# Refining a minibinder against a DsrE/DsrF-like protein

The target is a DsrE/DsrF-like family protein from Knoellia sp. DB2414S, and the binder is a helical minibinder of 94 residues.

Target sequence: MSTATTRAEDEVGVVIHLDEDTSGKFEAVLRNVGHLLDELDRSPVELVAHGPGVAVMLRSNPHAGTVQDLRDRGLSLVACGNTLARMDIAPQELAPGVSVASSGLGQLVRRQRQGWSYVRP

Starting binder sequence: SMKEQIQAFRQAVKKVKNPDVRALGFFAYDMLMVLNNAASLKELARLEKEGLAAFHKKADELKEKVRGDERAEDELFRVIIEVYRLIENIKKAR

The predicted pose of the binder on its target:
Amino acid sequence: MSTATTRAEDEVGVVIHLDEDTSGKFEAVLRNVGHLLDELDRSPVELVAHGPGVAVMLRSNPHAGTVQDLRDRGLSLVACGNTLARMDIAPQELAPGVSVASSGLGQLVRRQRQGWSYVRP
Amino acid sequence: SMKEQIQAFRQAVKKVKNPDVRALGFFAYDMLMVLNNAASLKELARLEKEGLAAFHKKADELKEKVRGDERAEDELFRVIIEVYRLIENIKKAR
């Protein structure tokens, strides 16, 4: 007996939590995202930036070129809206394609409730 | 002008309460002035790489020192993002 796959089950992926802004952390996380995109060919990969981690999603960040390359390879980018508001960061300062969740922690919870794997590298 | 933007950053750094974050801000001011006066695009790229490496090392060390001090953490984050903004503007002005 076969059953139809529900739409929610078709989009289970990996949500990556970035909440630190050290230069080595950005480099390591972005490298690991690249490896995940290669290894998990069909699974969604979403990077959620919270607190200081939001800096990686600024178009002015030194890693913006790498972030754009990863986005072109399918990476989804989500910034914590509460962090943007607290730090007076305008939406125009975000890299292309960054979406905004009301809170980064809320987005992480939502993805885990949808069955996504949670990774904090 | 870029010199005016960098001087405005210096004035904002003077108002930073945490003395270590303020010192990092003044280091960043000196770096930004050097970048703004680079003689060529090639020299600018080299100076940016070297300057940001030093800046990030200092900023990373300071993050541990200010951990748990919300005001100092916010001050540090603001310094870092303003440095990124100003470097981008320096490069655009070329």

The site on the target includes a loop running from Glu20 to Thr22 and on into a helix at Ser23, a stretch from Gly51 to Pro62, and a region from Thr83 to Glu93 that mixes charged and hydrophobic side chains. The binder meets it with helices 3 and 4.

Nothing here has been tested at the bench: all structures and all changes in binding are a model's predictions. Each design is built from, and compared with, the best one so far, called the template.

## 1. Asp60 to Asn

Changing the binder's Asp60 to Asn leaves the modelled likelihood of binding about the same. Both side chains sit on helix 3 and rest against the target's Thr22. They are similar in shape, so this contact seems not to need a negative charge. The starting design remains the template.

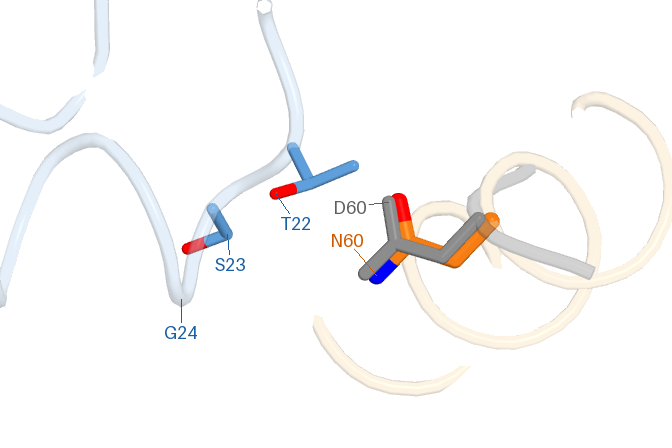
Binder Asp60 to Asn beside target Thr22, Ser23 and Gly24, with the old side chain gray, the new one orange and the target's residues blue. In every panel, a dashed line is a polar contact in that particular model; the text follows the consensus of the predictions, so the two can differ.

## 2. Phe77 to Leu

With Leu in place of Phe77 on helix 4, the binder is more likely to bind, by the model. Leucine touches the same target residues, Pro52 and Met87, while the binder's nearby Ile81 shifts from the target's Ile89 to Met87. A smaller side chain may let the helix settle more comfortably on this hydrophobic patch. This design becomes the template.

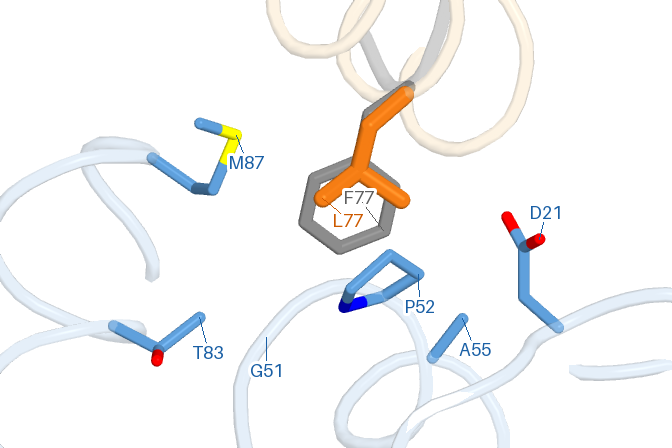
Binder Phe77 to Leu, with target Gly51, Pro52, Ala55 and Met87 among the residues shown.

## 3. Ile80 to Arg

Substituting Arg for Ile80, also on helix 4, raises the predicted chance of binding. Isoleucine only grazes the target's Asp21. Arginine lies against it, forms a salt bridge with its carboxylate and donates a hydrogen bond to its backbone. A long polar side chain plausibly suits this acidic loop better than a short hydrocarbon.

Around it, the binder's Arg67 pairs with the target's Glu20 and the binder's Leu77 reaches Asp21, while the binder's Lys63 gives up its packing and backbone hydrogen bond there. Arg80 is carried forward.

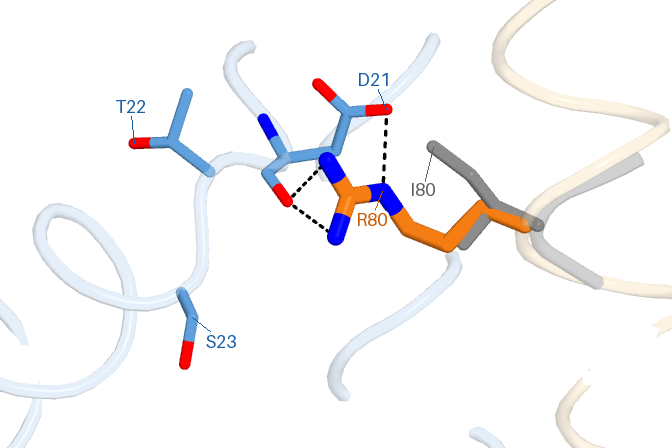
Binder Ile80 to Arg next to target Asp21, Thr22 and Ser23.

## 4. Ile81 to Phe

Ile81 to Phe gives a design that the model finds far less likely to bind. In the template, this helix 4 residue leans on the target's Leu58. The ring keeps that contact and spreads across the target's Pro52, Val54, Ala55, Thr83, Met87 and Ile89.

Elsewhere, the binder's Leu77 and Tyr84 pick up contacts, but its His56 leaves the target's Ser23, and its Lys63 and Arg67 lose their salt bridges to the acidic loop. The bulky ring may fit only by shifting the binder, a reminder that touching more of the target need not help. The template keeps Ile81.

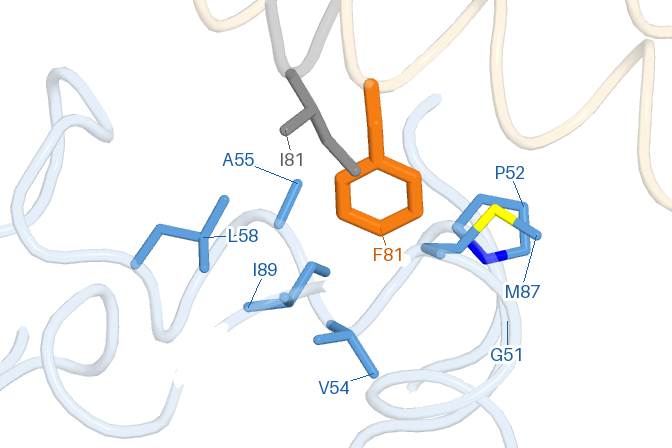
Binder Ile81 to Phe among target Pro52, Val54, Ala55, Leu58, Met87 and Ile89.

## 5. His56 to Thr, Asp60 to Glu, Arg67 to Phe and Arg80 to Ile

Made together, these substitutions sharply lower the modelled chance of binding. On helix 3, Thr56 hardly reaches the target's Ser23, which histidine rested against. Glu60 behaves like the aspartate, touching the target's Thr22 and hydrogen bonding to the Ser23 backbone. Phe67, in a binder loop, loses arginine's salt bridge to the target's Glu20, and Ile80 again only brushes Asp21.

Design 3 suggests that losing Arg80 accounts for some of the drop, but the shares cannot be separated. None of the substitutions is kept.

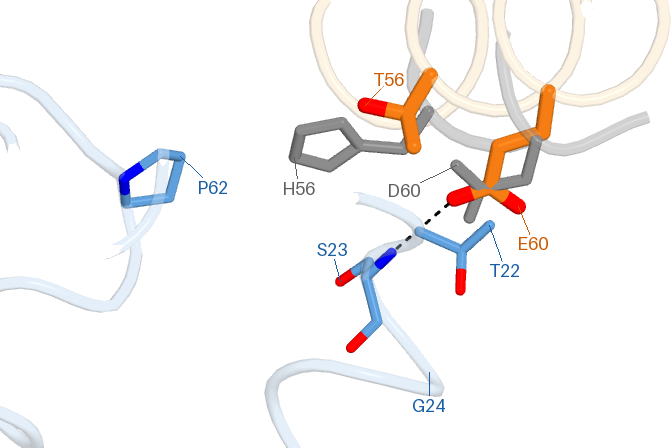
Binder Asp60 to Glu and His56 to Thr, with target Thr22, Ser23, Gly24 and Pro62.

## 6. Arg78 to Glu

The binder is less likely to bind, by the model, when Arg78 becomes Glu. From helix 4, arginine hydrogen bonds to the backbone of the target's Arg86, lies along Met87 and forms a salt bridge with Asp88. Glutamate retains only a glancing touch on Met87. It cannot donate that hydrogen bond and brings a like charge toward Asp88, which probably explains the decline. Arg78 stays.

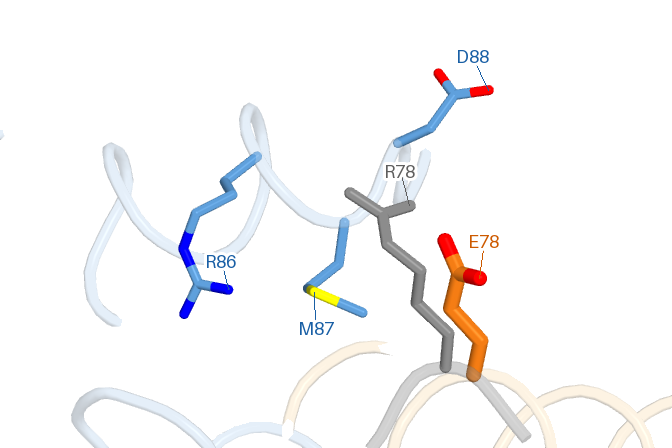
Binder Arg78 to Glu facing target Arg86, Met87 and Asp88.

## 7. Glu88 to Tyr

Replacing the binder's Glu88 with Tyr makes binding more likely in the model. Near the end of helix 4, glutamate touches the target's Ser60, whereas tyrosine covers both Ser60 and Arg59. An aromatic ring offers a broad face for a loop to lie against, which may be the benefit here. Although the binder's Leu77 slips away from the target's Asp21, this design is the new template.

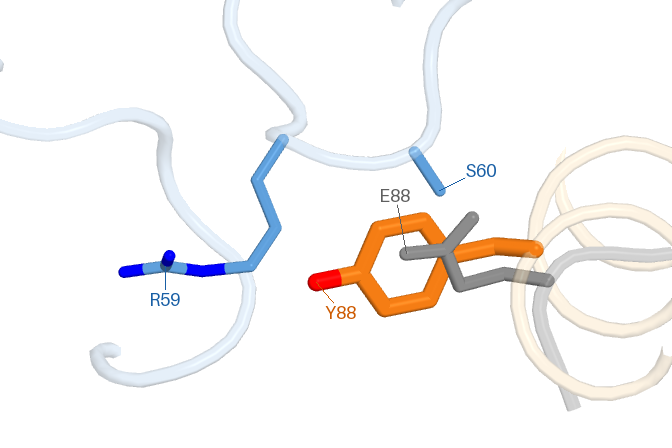
Binder Glu88 to Tyr beside target Arg59 and Ser60.

## 8. Asp20 to Glu

The binder's Asp20 to Glu makes no appreciable difference to predicted binding. This helix 2 position has no lasting contact with the target in either form, and the substitution preserves its charge. The template is unchanged.

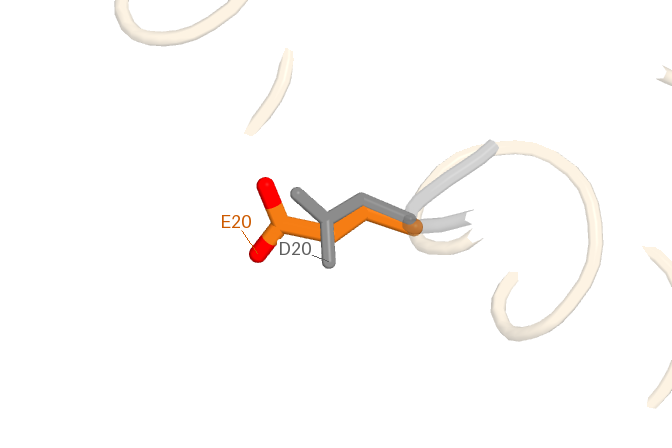
Binder Asp20 to Glu, with no target residue near enough to draw.

## 9. Glu64 to Lys

Turning Glu64 into Lys yields a design about as likely to bind as the template, by the model. Neither side chain holds a contact with the target from this spot on helix 3. The binder's Arg67 loses its salt bridge to the target's Glu20, which suggests that this pairing is dispensable. Glu64 is retained.

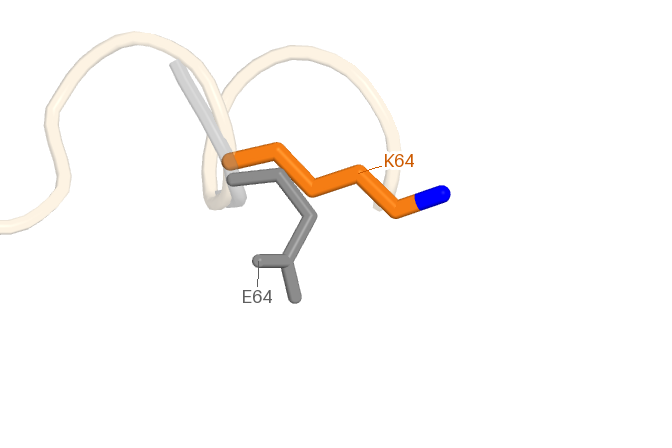
Binder Glu64 to Lys, with no target residue within drawing range.

## 10. Ala8 to Phe, Lys58 to Tyr, Leu77 to Gln and Lys92 to Gln

This set of substitutions improves the predicted likelihood of binding. Binder positions 8, 58 and 92, on helices 1, 3 and 4, make no stable target contact before or after. Gln77 keeps leucine's packing on the target's Pro52 and Met87 and adds a hydrogen bond to the backbone of Gly51. The binder's Asp74 meanwhile loses touch with Met87.

Glutamine can pack with its stem and bond with its amide tip, making it an appealing explanation. It is never tried alone, however, and the other substitutions could act through the binder's own fold. The whole set enters the template.

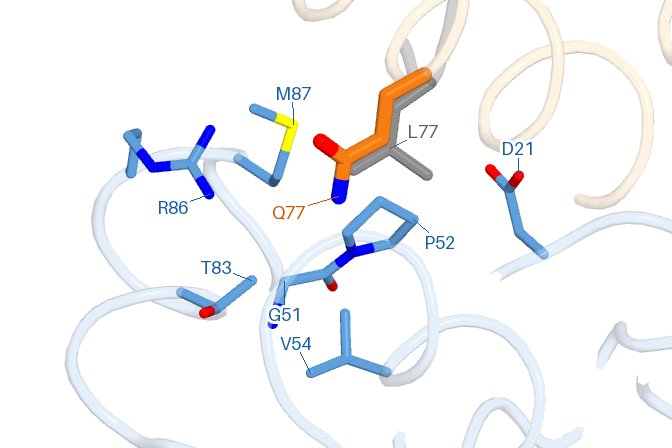
Binder Leu77 to Gln, with target Gly51, Pro52 and Met87 among its surroundings.

## 11. Arg80 to Lys

Lys in place of Arg80 leaves the binder less likely to bind, by the model. Lysine still lies against the target's Asp21 and forms the salt bridge, but the backbone hydrogen bond disappears. The binder's Tyr84 also loses the target's Asn61. Positive charge alone appears insufficient, perhaps because lysine's compact tip cannot reach carboxylate and backbone together as arginine's broad one does. The template keeps Arg80.

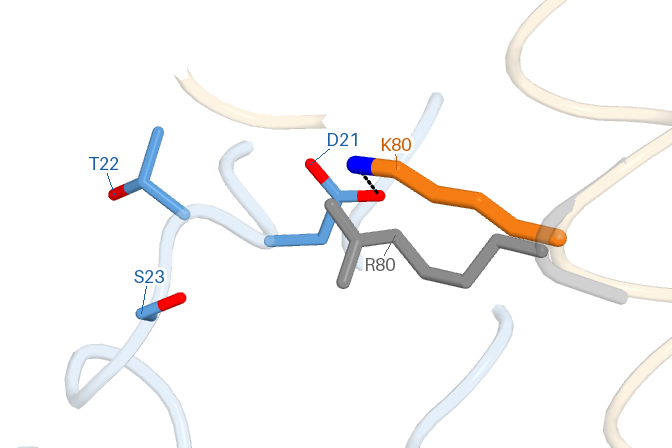
Binder Arg80 to Lys alongside target Asp21, Thr22 and Ser23.

## 12. Arg80 to Gln

With Gln at the same position, the modelled chance of binding holds roughly level. Glutamine gives up the salt bridge and packing but keeps the hydrogen bond to the backbone of the target's Asp21. The binder's Lys63 also bonds to that backbone, while releasing the target's Glu20 and Thr22.

Arg and Gln both make the backbone bond, and Ile and Lys, which fare worse, do not. That bond therefore seems to matter more than the charge. With no gain from Gln, Arg80 remains.

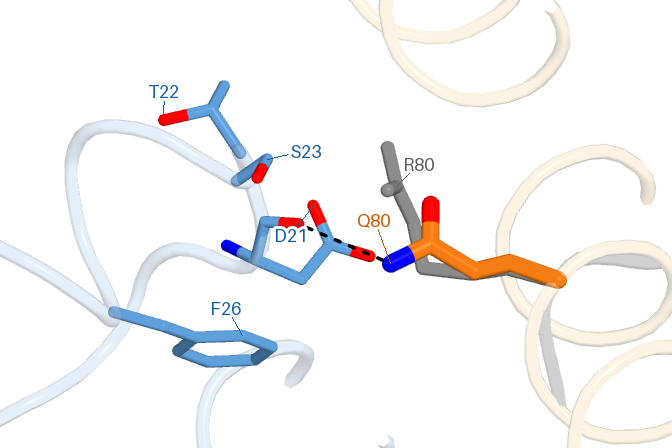
Binder Arg80 to Gln near target Asp21, Thr22, Ser23 and Phe26.

## 13. Arg85 to Glu

Arg85 to Glu makes the design far less likely to bind, according to the model. In the template, this helix 4 arginine forms a salt bridge with the target's Glu93 and a hydrogen bond to the backbone of its Asp88. The variant cannot be placed on the target with any certainty, so its contacts are unknown. Repulsion from this acidic patch, together with the loss of a hydrogen bond donor, is a reasonable guess at the cause. The substitution is dropped.

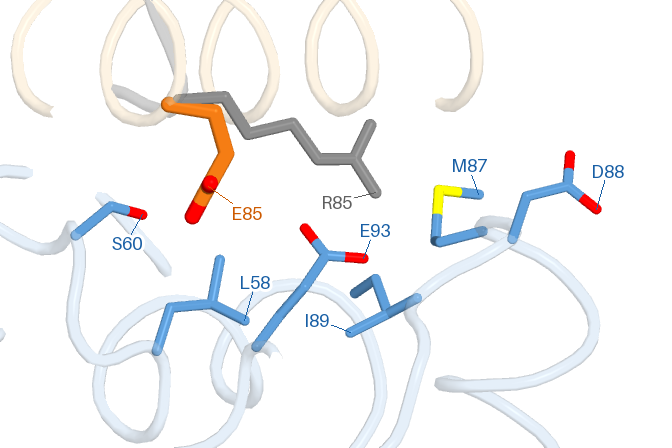
Binder Arg85 to Glu, laid onto the template's pose, with target Asp88, Ile89 and Glu93 among the residues drawn.

## 14. Tyr84 to Trp

Predicted binding becomes less likely when Tyr84 is changed to Trp. Tyrosine extends from helix 4 along the target's Ser60, Asn61 and Pro62, whereas tryptophan touches only Pro62. The binder's Leu52, His56 and Ile81 also lose packing contacts, though its Asp60 and Asp74 gain contacts. The wider ring seems to follow this loop less well. Tyr84 is kept.

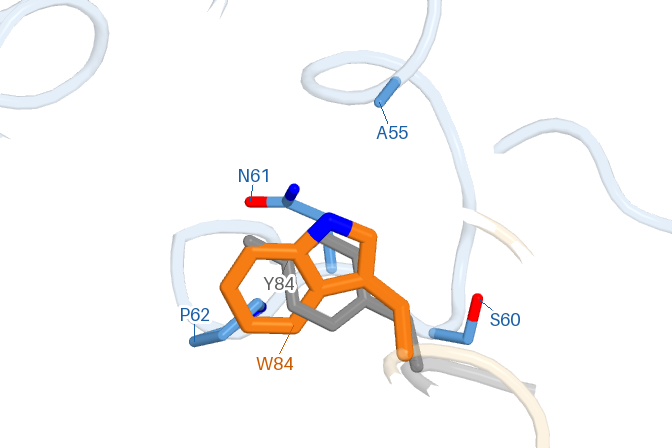
Binder Tyr84 to Trp with target Ala55, Ser60, Asn61 and Pro62.

## 15. Tyr84 to Phe

Phe at position 84 likewise lowers the chance of binding, by the model. It touches the target's Ala55 and Pro62 but leaves Ser60 and Asn61. The binder's Leu52 and His56 again lose their contacts, and its Gln77 comes off the target's Pro52.

Since a larger ring and a smaller one both lose the polar part of the loop, tyrosine's particular length and hydroxyl tip may be what suits it. The template stays as it is.

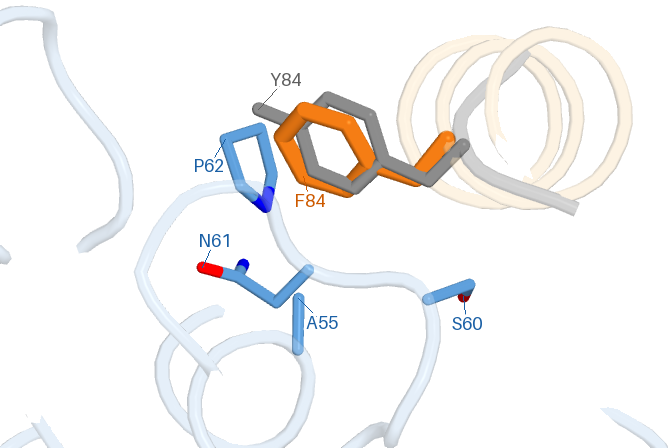
Binder Tyr84 to Phe with target Ala55, Ser60, Asn61 and Pro62.

## 16. Asn36 to Lys, Lys63 to Tyr, Gln77 to Phe and Arg85 to Lys

The model rates this combination much less likely to bind. Position 36, on the binder's helix 2, has no persistent target contact either way. Tyr63 still touches the target's Thr22 but lacks lysine's salt bridges to Glu20 and Asp21. Phe77 extends its packing to the target's Ala55 and Ile89 and forfeits the Gly51 hydrogen bond. Lys85 pairs with the target's Glu93 but misses the Asp88 backbone, and the binder's Arg78 loses its salt bridge to that aspartate.

Overall, polar bonds are traded for hydrophobic contact, though no single substitution can be blamed. The set is discarded.

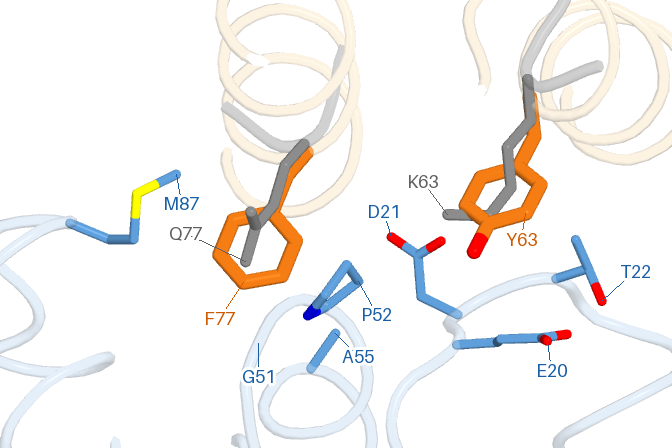
Binder Gln77 to Phe and Lys63 to Tyr, with target Glu20, Asp21, Thr22, Gly51, Pro52, Ala55 and Met87.

## The final design

Design 10 is the best overall. By the model, it is far more likely to bind than the starting design, and its interface is predicted with confidence. It differs from the start by carrying Phe8, Tyr58, Gln77, Arg80, Tyr88 and Gln92.

Final binder sequence: SMKEQIQFFRQAVKKVKNPDVRALGFFAYDMLMVLNNAASLKELARLEKEGLAAFHKYADELKEKVRGDERAEDELQRVRIEVYRLIYNIKQAR

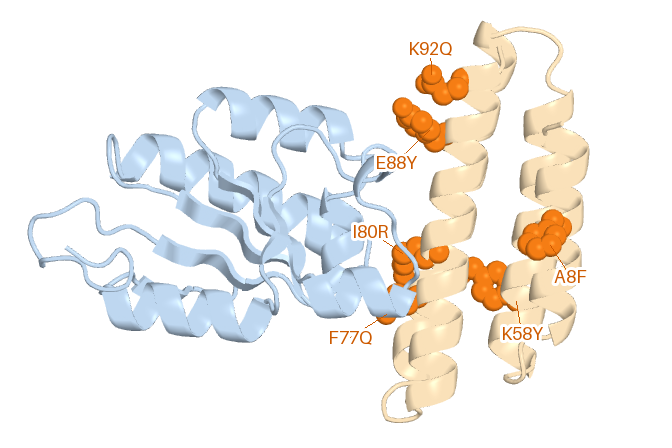
The final complex, with the target pale blue, the binder pale orange and the side chains that differ from the start as orange spheres.

## What this target wants from a binder

The predictions favor an interface carried by helix 4, with hydrogen bond donors aimed at the target's backbone. Arginines at binder positions 78 and 85 combine such bonds with salt bridges to the target's Asp88 and Glu93. Position 80 does best with Arg or Gln, each able to reach the backbone of the target's Asp21.

Against the target's hydrophobic patch, the model prefers moderate size: Ile at binder position 81, and Leu or Gln at 77, with Gln supported only in combination. Tyrosines at binder positions 84 and 88 suit the target's loop from Arg59 to Pro62. Helix 3 adds contacts through Leu52, His56, Asp60 and Lys63, of which only position 60 is tested alone, and it tolerates Asn.

The predictions argue against Glu at binder positions 78 and 85, Phe at 77 and 81, Ile or Lys at 80, and Trp or Phe at 84. Neither matching a charge nor adding contact area is enough in itself: the favored side chains fit the space available and leave the surrounding polar bonds largely intact.